Designing an antibody Fv against an archaeal chorismate mutase I

How do you grip a surface crowded with negative charge? Our site on chorismate mutase I, an archaeal enzyme, is helical and rich in aspartate and glutamate, with a few leucines among them. Carboxylates are comfortable in water, so a binder that covers them has to pay for the water it displaces.

The target sequence is: MTAIDEVRSKIEKLDQDIISLIAERTDLAEEVLESKKEEHRSINDDTQNQVVLDRAANIATEKNLDSGAVKEIYEILIRMSIERQHELSGEGNLP

The starting Fv is: VH: QVQLVESGGGVVQPGRSLRLSCAASGFTFSNYRMHWVRQAPGKGLEWVAVIGIRGIPKYYTDSVKGRFTISRDNSKNTLYLQMNTLRAEDTAVYYCARDLGYYSGYYYKYMDVWGKGTTVTVSS VL: DIQMTQSPSSLSASVGDRVTITCRASQSINKHLNWYQQKPGKAPKLLIYAASSLQSGVPSRFSGSGSGTDFTLTISSLQPEDFATYYCQQGLLSRRTFGGGTKVEIK

Computed backbone of the complex, before any changes:
């Protein structure tokens, strides 16, 4: 067991945690969709999407991370949530 | 070795309460949603409840809403089901199950690990 | 809620037979359909997830197909150890729904 192997093991654990949080965030699409139906909002809400991106960029800056890179990650997360909402509503794309 | 072990079952009178526990080992419990599923004698499987990785969200089957509370303690790797106001129709074997799965760019959910079950009997 | 209608409720077949079990969802669930096997006195065991993907350690005689509302579990050549009850389950919504089960009896 080398020092690089120990670091790689720690990274693998972090990756599992990150993926689990992404999965949980995506699972909350069910609650988001229900709220949007009650308020008669569209699934793709550009104004709210921009609020999320701005928040992510601010948090990234506070954490001394590249805010542009973090925004790119959140664009993907938003797309995943929107795709999930479409699937739950019966409008989702099929593979 | 991944394992789930339920406990806390027993025989109780209608209207009484019971708390089930599910001890998890061999995996990072806090990364998984968890379920309770029950099976009445001679009957099929009935999903009861699910809890998210941080203790939210919680969803319940209609027949137990307001009476049962699912909860988890990630520091103890333990899932709970608090069952209040028990009825005869709650008589069943209760399983805990681990939710798992992501596949081919779609989020797929399935219960890949199950406990052996704990028996709850509600009779006067 | 999404209702899962499973048929038949029971069947008898001989070793070597091809067995087909069907499951219908009350609304489209895409490929979010899982199959479980349960032997008497035992916990359920996952066989198939995502409609057609075999869980590790499941014999290749088991297969699943379907998308949308109609799904099929097939056992290509029934073996004595396949005597069990089979359940489908929708995995689209956080609140899950099981089918009523199909009891497979060996003649």
């Amino acid at each position: 067991m080398t020092a690089i192997d120990e670091v790689r093991s720690k990274i693998e654990k972090l990756d599992q945690d990150i993926i689990s949080l992404i999965a949980e965030r995506t699972d909350l699409a069910e609650e988001v969709l229900e709220s949007k139906k009650e308020e008669h909002r569209s699934i793709n809400d550009d104004t709210q999407n921009q609020v999320v991106l701005d928040r992510a960029a601010n948090i990234a800056t506070e954490k001394n991370l590249d805010s542009g890179a973090v925004k790119e990650i959140y664009e993907i997360l938003i797309r995943m949530s929107i795709e999930r909402q479409h699937e739950l509503s019966g409008e989702g794309n099929l593979p | 070795q991944v394992q789930l072990v339920e406990s806390g079952g027993g025989v109780v009178q209608p209207g009484r309460s019971l708390r089930l526990s599910c001890a998890a080992s061999g995996f990072t419990f806090s990364n998984y949603r968890m379920h309770w599923v029950r099976q009445a004698p001679g009957k099929g499987l009935e999903w009861v409840a699910v809890i998210g990785i941080r203790g939210i969200p919680k969803y319940y089957t209609d027949s137990v809403k307001g009476r049962f509370t699912i909860s988890r303690d990630n520091s103890k790797n333990t899932l709970y089901l608090q069952m209040n106001t028990l009825r005869a129709e709650d008589t069943a074997v209760y399983y805990c199950a681990r939710d798992l799965g992501y596949y081919s760019g779609y989020y797929y959910k399935y219960m890949d690990v199950w406990g052996k079950g704990t028996t709850v009997t509600v009779s006067s | 809620d999404i209702q899962m209608t499973q048929s038949p409720s029971s069947l008898s077949a001989s070793v070597g037979d091809r067995v087909t079990i069907t499951c219908r969802a009350s609304q489209s669930i895409n490929k979010h359909l899982n199959w479980y096997q349960q032997k008497p006195g035992k916990a359920p065991k996952l066989l198939i997830y995502a409609a057609s993907s075999l869980q590790s350690g499941v014999p290749s005689r088991f297969s699943g197909s379907g998308s949308g509302t109609d799904f099929t579990l097939t056992i290509s050549s029934l073996q004595p150890e396949d005597f069990a009850t089979y359940y489908c389950q929708q995995g689209l919504l956080s609140r899950r729904t099981f089918g009523g089960g199909t009891k497979v009896e060996i003649k």

Every structure and binding verdict here comes from computation rather than experiment. Binder residues carry H: or L: for the heavy or light chain, numbered sequentially along each, and target residues have no prefix. The best design so far is the parent sequence for each trial. We begin with an Fv that cannot be placed on the target with any confidence.

1. If H:Arg54→Lys/H:Pro57→Asn/L:Ser94→Leu is engineered into this binder, the target is predicted to find it a tighter partner. We now have a pose. In CDR-H2, H:Lys54 forms a salt bridge with Asp17 and lies against Ser20, Leu21 and Glu24. H:Asn57 touches Leu28 and hydrogen-bonds to Glu24, partly through its backbone, where proline has no NH to offer. In CDR-L3, L:Leu94 rests on Asp27 while its backbone bonds to Glu30. We cannot divide the credit, and all three substitutions go forward.

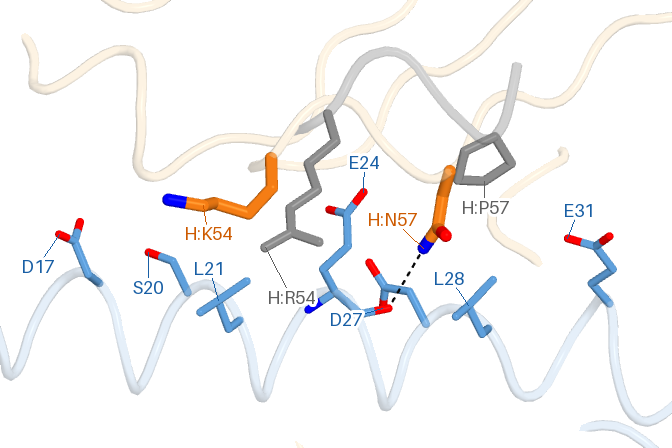
H:Arg54→Lys/H:Pro57→Asn near Asp17, Glu24 and Leu28, with old side chains gray, new ones orange and target residues blue. Dashes in these pictures mark polar contacts in a single prediction; the description keeps to bonds found in a majority of the models.

2. Upon H:Asn31→Leu/H:Gly55→Pro, the modelled complex forms far less readily, and no reliable pose remains. H:Asn31, in CDR-H1, hydrogen-bonds to Gln16 in the parent, which a leucine side chain cannot do. H:Gly55 only grazes Glu24, but proline may distort the loop there. Either could be responsible, and we keep the parent sequence.

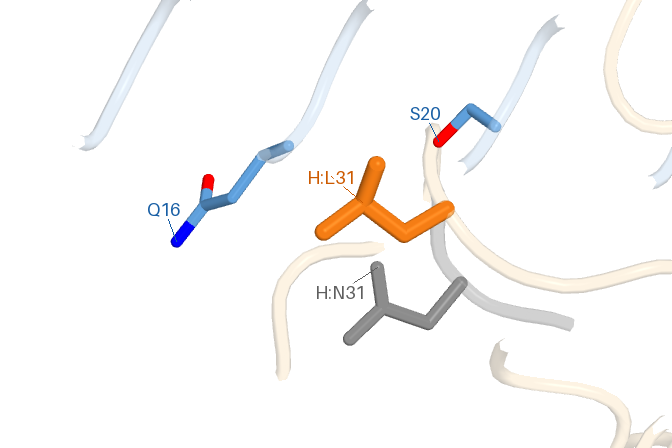
H:Asn31→Leu beside Gln16 and Ser20.

3. Under H:Tyr102→Asp/H:Tyr107→Arg, the predicted interface becomes stronger. Neither CDR-H3 tyrosine has a steady contact in the parent. H:Asp102 has none either, while H:Arg107 reaches the target's Leu94. A positive charge may suit this acidic target, yet no salt bridge appears at that position, and the one from H:Lys54 to Asp17 drops out. The contacts explain the gain only in part. Both substitutions are carried forward.

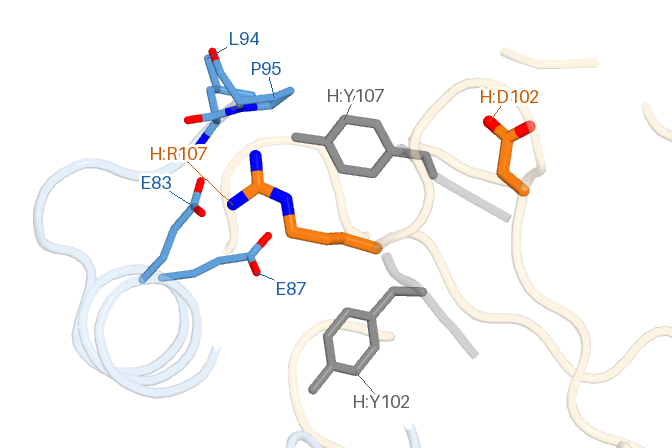
H:Tyr102→Asp/H:Tyr107→Arg with the target's Glu83, Glu87, Leu94 and Pro95, the old binder laid onto the new pose.

4. The H:Ile56→Asp/H:Arg107→Tyr variant's computed affinity is far lower than that of the parent sequence, with no dependable placement. H:Ile56 sits against Glu24 and bonds to it through the backbone, so aspartate would bring like charges together. Reverting position 107 also removes the arginine that touches the target's Leu94. Since an earlier design docks with that tyrosine, I suspect the aspartate more. We keep neither.

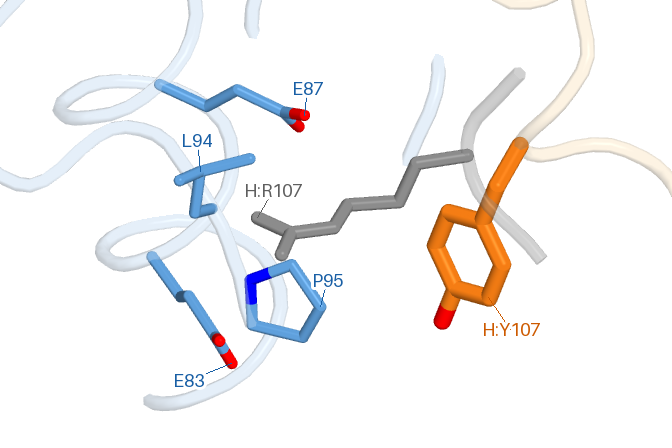
H:Arg107→Tyr laid onto the earlier design's pose, near the target's Glu83, Glu87 and Leu94.

5. Introduce H:Gly55→Asp/H:Tyr59→Phe and what you get is a decline in predicted binding. H:Tyr59 lies on Glu31 and hydrogen-bonds to its backbone, whereas phenylalanine, lacking the hydroxyl, merely brushes Asp27. H:Asp55 makes no steady contact. Next door, H:Ile56 and H:Asn57 lose their backbone bonds to Glu24, although H:Ile53 gains packing on Ser20 and Glu24. Perhaps the new acid pushes the loop out of register. The parent sequence stays.

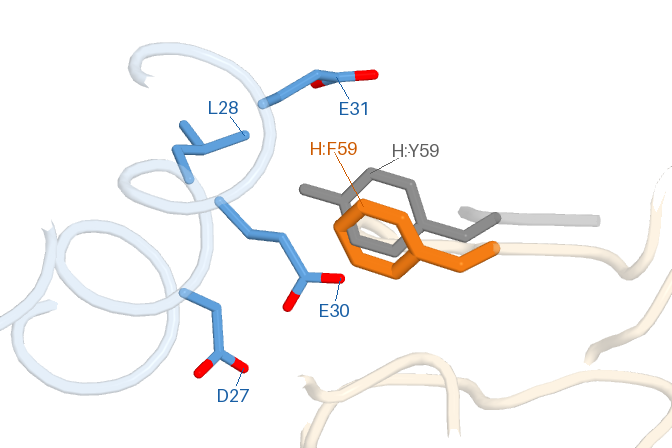
H:Tyr59→Phe among Asp27, Leu28, Glu30 and Glu31.

6. With L:His32→Tyr/L:Leu94→Lys built in, the target is expected to find the binder a much looser partner, and the pose becomes uncertain. L:His32, in CDR-L1, hydrogen-bonds to Glu87, and the longer tyrosine may not fit that geometry. L:Leu94 covers Asp27 and bonds to Glu30 through its backbone. Lysine looks attractive between those acids, but complementary charge does not rescue this pair, which we discard.

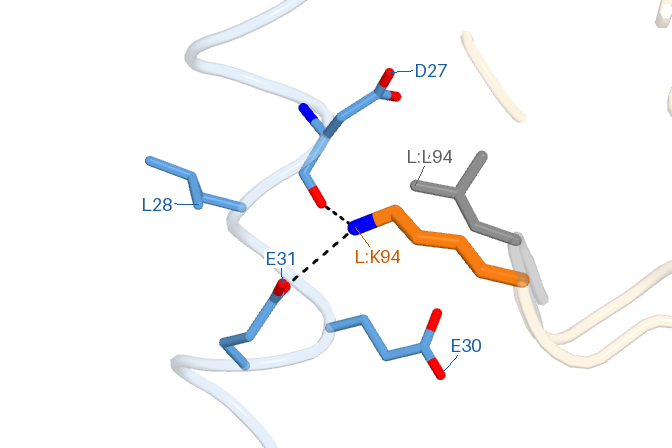
L:Leu94→Lys near Asp27, Leu28, Glu30 and Glu31.

7. Upon H:Ile53→Val/L:Leu93→Phe, the complex is predicted to form more readily. L:Phe93 meets Glu30 and Leu88 just as leucine does, possibly with more nonpolar surface. H:Val53 settles against Ser20, while the backbone bond from H:Ile53 to Glu24 is absent here. The salt bridge from H:Lys54 to Asp17 returns, and H:Tyr59 gains a bond to the Asp27 backbone, suggesting a better-seated CDR-H2. This pair enters the parent sequence.

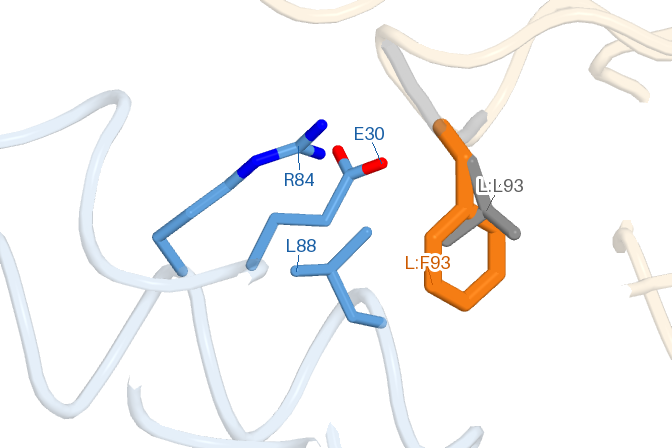
L:Leu93→Phe with Glu30, Arg84 and Leu88.

8. Under H:Arg33→Phe/H:Tyr106→His/L:Phe93→His, the computed interface becomes far weaker, leaving no trustworthy pose. Phenylalanine cannot replace the salt bridge from H:Arg33, in CDR-H1, to Asp27. Histidine at L:93 offers a more polar ring to Leu88 and Glu30, and H:Tyr106 only skims Asp27 to begin with. The salt bridge is a plausible cause, though not an isolated one. All three are dropped.

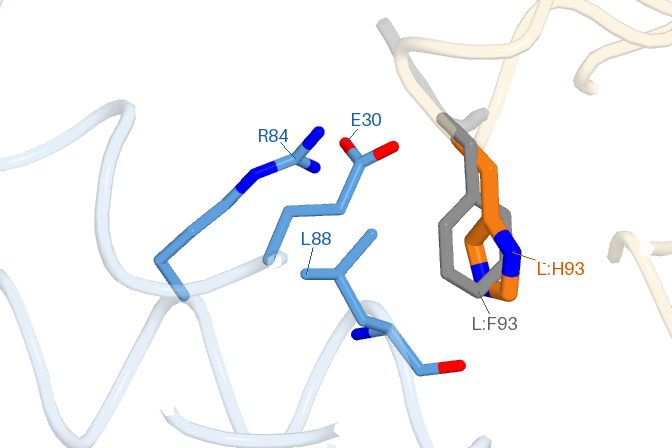
L:Phe93→His laid onto the earlier design's pose, beside Glu30, Arg84 and Leu88.

9. For H:Tyr103→Val/H:Tyr106→Asn, predicted affinity is much lower than the parent's, and the binder no longer docks convincingly. The contacts do not explain this, because H:Tyr103 has no steady partner and H:Tyr106 hardly meets Asp27. These large rings may support the shape of CDR-H3. We retain both tyrosines.

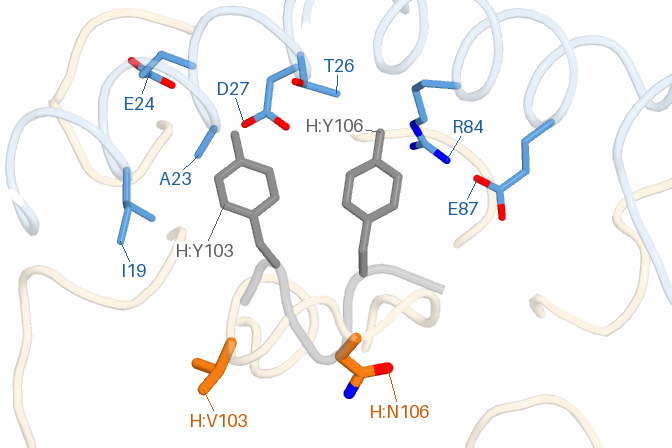
H:Tyr103→Val/H:Tyr106→Asn laid onto the earlier design's pose, near Ala23, Glu24, Asp27 and Arg84.

10. Introduce H:Gly55→Pro/H:Tyr106→Lys and you get a steep decline in modelled binding, with no credible pose. In this parent, the H:Gly55 backbone hydrogen-bonds to Glu24, and proline would remove its NH donor. Lysine at H:106 brings positive charge near Asp27 but gives up the ring. Both positions have figured in earlier losses, so the blame is unresolved, and the parent sequence stands.

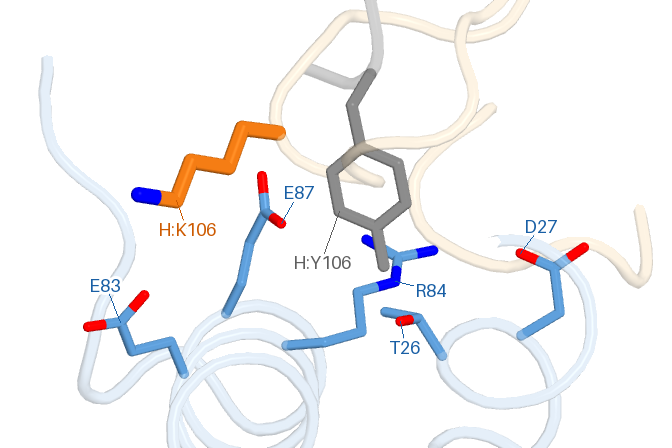
H:Tyr106→Lys laid onto the earlier design's pose, near Thr26, Asp27, Glu83 and Glu87.

11. If we install H:Arg107→Thr/L:Asn30→Ile/L:Arg95→Trp, the target is predicted to find a far looser partner, one that cannot be reliably placed. H:Arg107 and L:Asn30 both touch the target's Leu94. L:Arg95 lies along Glu30, with a backbone bond and a salt bridge to it. Stripping two positive charges from a binder facing so much acid is probably costly. None of these goes forward.

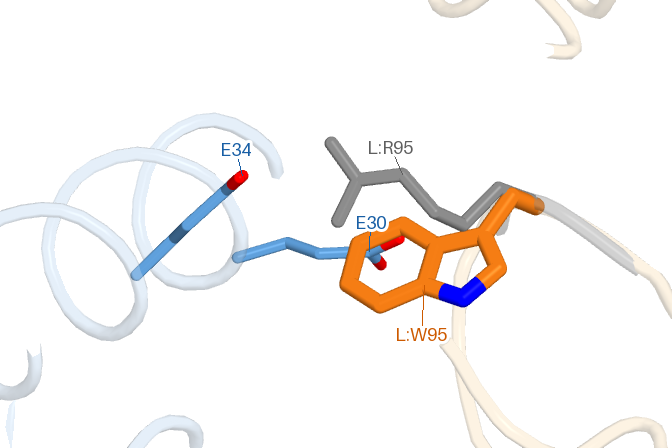
L:Arg95→Trp laid onto the earlier design's pose, beside Glu30 and Glu34.

12. Upon H:Ile56→Val/L:Leu94→Ser, the computed complex forms much less readily, and confidence in the pose is lost. Both side chains shrink, H:56 over Glu24 and L:94 over Asp27. Their backbones could still donate hydrogen bonds, so the loss suggests that side-chain bulk matters at one or both positions. We keep the parent sequence.

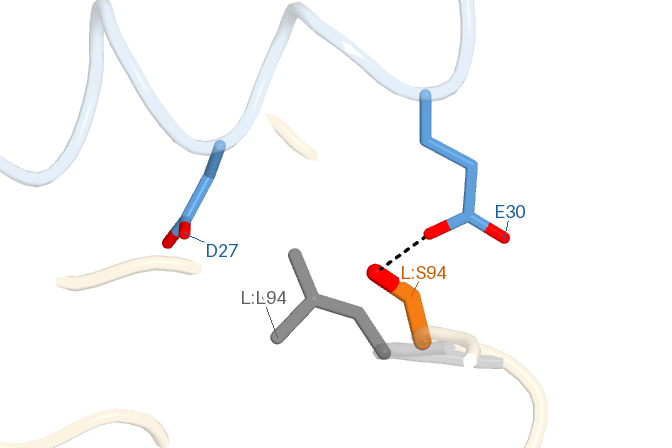
L:Leu94→Ser beside Asp27 and Glu30.

13. Under H:Arg33→His/H:Tyr59→Pro, the interface is expected to become much weaker, with no well-defined pose. Histidine is shorter than arginine and mostly neutral, a poor stand-in for the salt bridge to Asp27. Proline loses the bond from H:Tyr59 to that same residue's backbone and may disturb its own strand. Both are set aside.

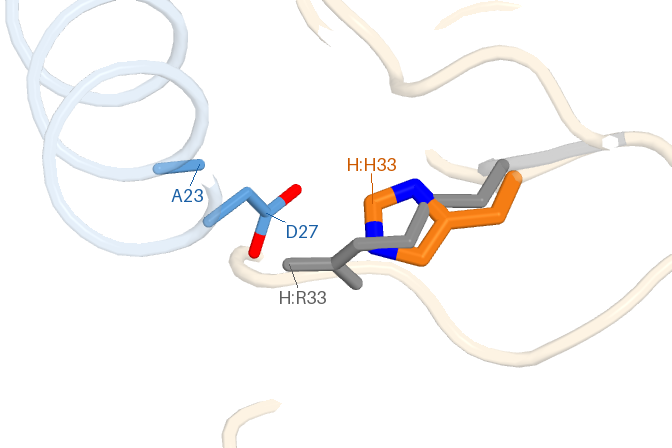
H:Arg33→His laid onto the earlier design's pose, near Ala23 and Asp27.

14. The H:Arg33→Asn/H:Val53→Thr variant's modelled affinity falls far below the parent's, and its placement is unresolved. Asparagine can hydrogen-bond, but lacks the reach and charge that arginine brings to Asp27. Threonine keeps valine's shape against Ser20 while making that contact more polar. The parent sequence is unchanged.

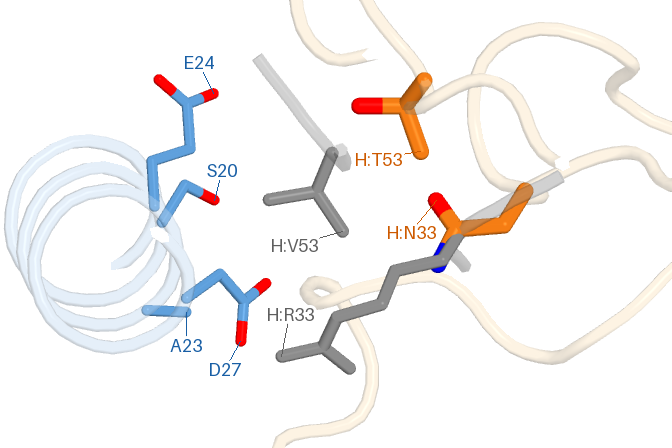
H:Arg33→Asn/H:Val53→Thr with Ser20, Ala23, Glu24 and Asp27.

15. Introduce H:Arg33→Thr/L:Leu92→Met and the result is a large decline in predicted binding, again without a convincing pose. L:Leu92 nestles against Glu87 and Leu88, with its backbone bonded to Arg84, and methionine seems a mild exchange. Threonine, however, forfeits the Asp27 salt bridge. Every replacement of H:Arg33 so far has lost the pose, which implicates that arginine, although it has never changed alone. We keep neither substitution.

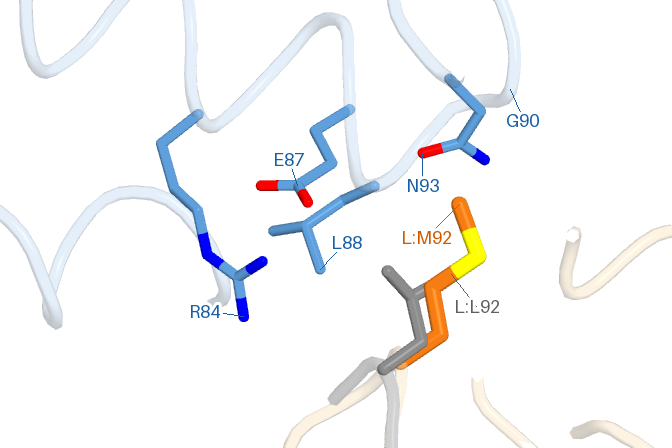
L:Leu92→Met laid onto the earlier design's pose, near Arg84, Glu87 and Leu88.

16. With H:Asn57→Thr/H:Tyr103→Phe engineered in, the target is predicted to find the binder a tighter partner. H:Thr57 preserves asparagine's hydrogen bonding to Glu24 and its packing on Asp27 and Leu28. H:Phe103 keeps the ring and, like tyrosine, has no steady contact. The gains appear elsewhere, as H:Asn31 bonds to Gln16 and H:Tyr59 to the Glu31 backbone. Subtle reseating of the loops could account for this, and we keep both substitutions.

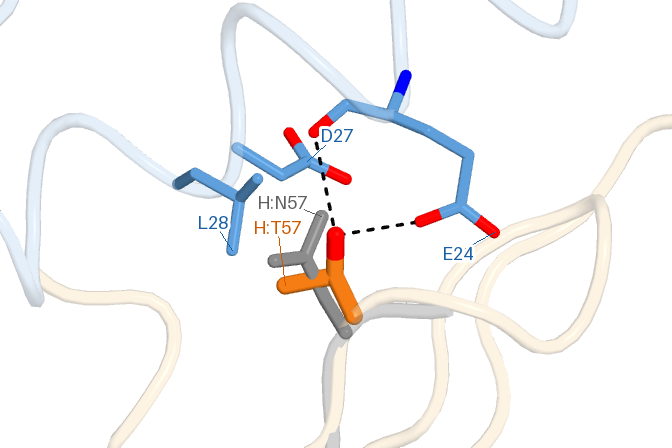
H:Asn57→Thr against Glu24, Asp27 and Leu28.

The design from trial 16 is the best overall. Its predicted binding is far better than that of the start, although confidence in its interface is only moderate.

Its sequence is: VH: QVQLVESGGGVVQPGRSLRLSCAASGFTFSNYRMHWVRQAPGKGLEWVAVIGVKGITKYYTDSVKGRFTISRDNSKNTLYLQMNTLRAEDTAVYYCARDLGDFSGYRYKYMDVWGKGTTVTVSS VL: DIQMTQSPSSLSASVGDRVTITCRASQSINKHLNWYQQKPGKAPKLLIYAASSLQSGVPSRFSGSGSGTDFTLTISSLQPEDFATYYCQQGLFLRRTFGGGTKVEIK

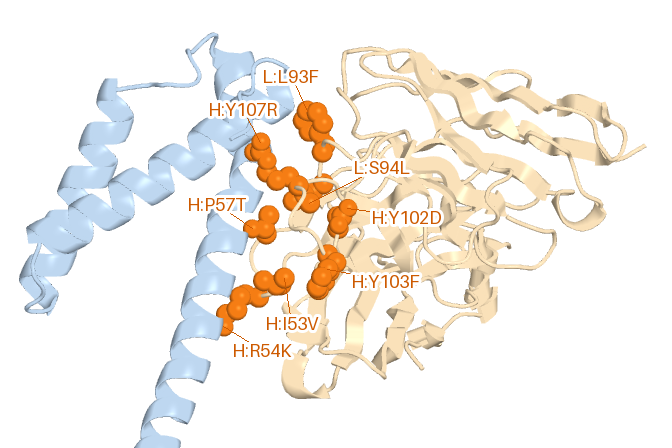
The final complex, with the target pale blue, the binder pale orange and side chains that differ from the start as orange spheres.

So what does this target want? Bearing in mind that substitutions always came in groups, the predictions favor positive side chains placed at particular acids: H:Arg33 at Asp27, H:Lys54 at Asp17, and L:Arg95 at Glu30 and Glu34. They also favor a CDR-H2 backbone that gathers around Glu24 from H:53 to H:57, with glycine at H:55 and a small polar side chain at H:57.

Nonpolar packing comes from H:Val53 on Ser20, H:Ile56 on Glu24, L:Leu94 on Asp27, and L:Leu92 and L:Phe93 on Leu88. H:Asn31, H:Tyr59 and L:His32 add hydrogen bonds to Gln16, the backbone of Asp27 and Glu31, and Glu87, respectively. In CDR-H3, the better designs keep arginine at H:107 and six-membered aromatic rings at H:103 and H:106, despite the rings' scant contact.

The predictions argue against acids beside Glu24, proline in CDR-H2, trimming the side chains at H:56 and L:94 together, and giving up the salt-bridging arginines. Positive charge appears useful only where it fits: the variants with lysine at L:94 or H:106 fare badly, and H:Lys109 remains close to the like-charged Arg84.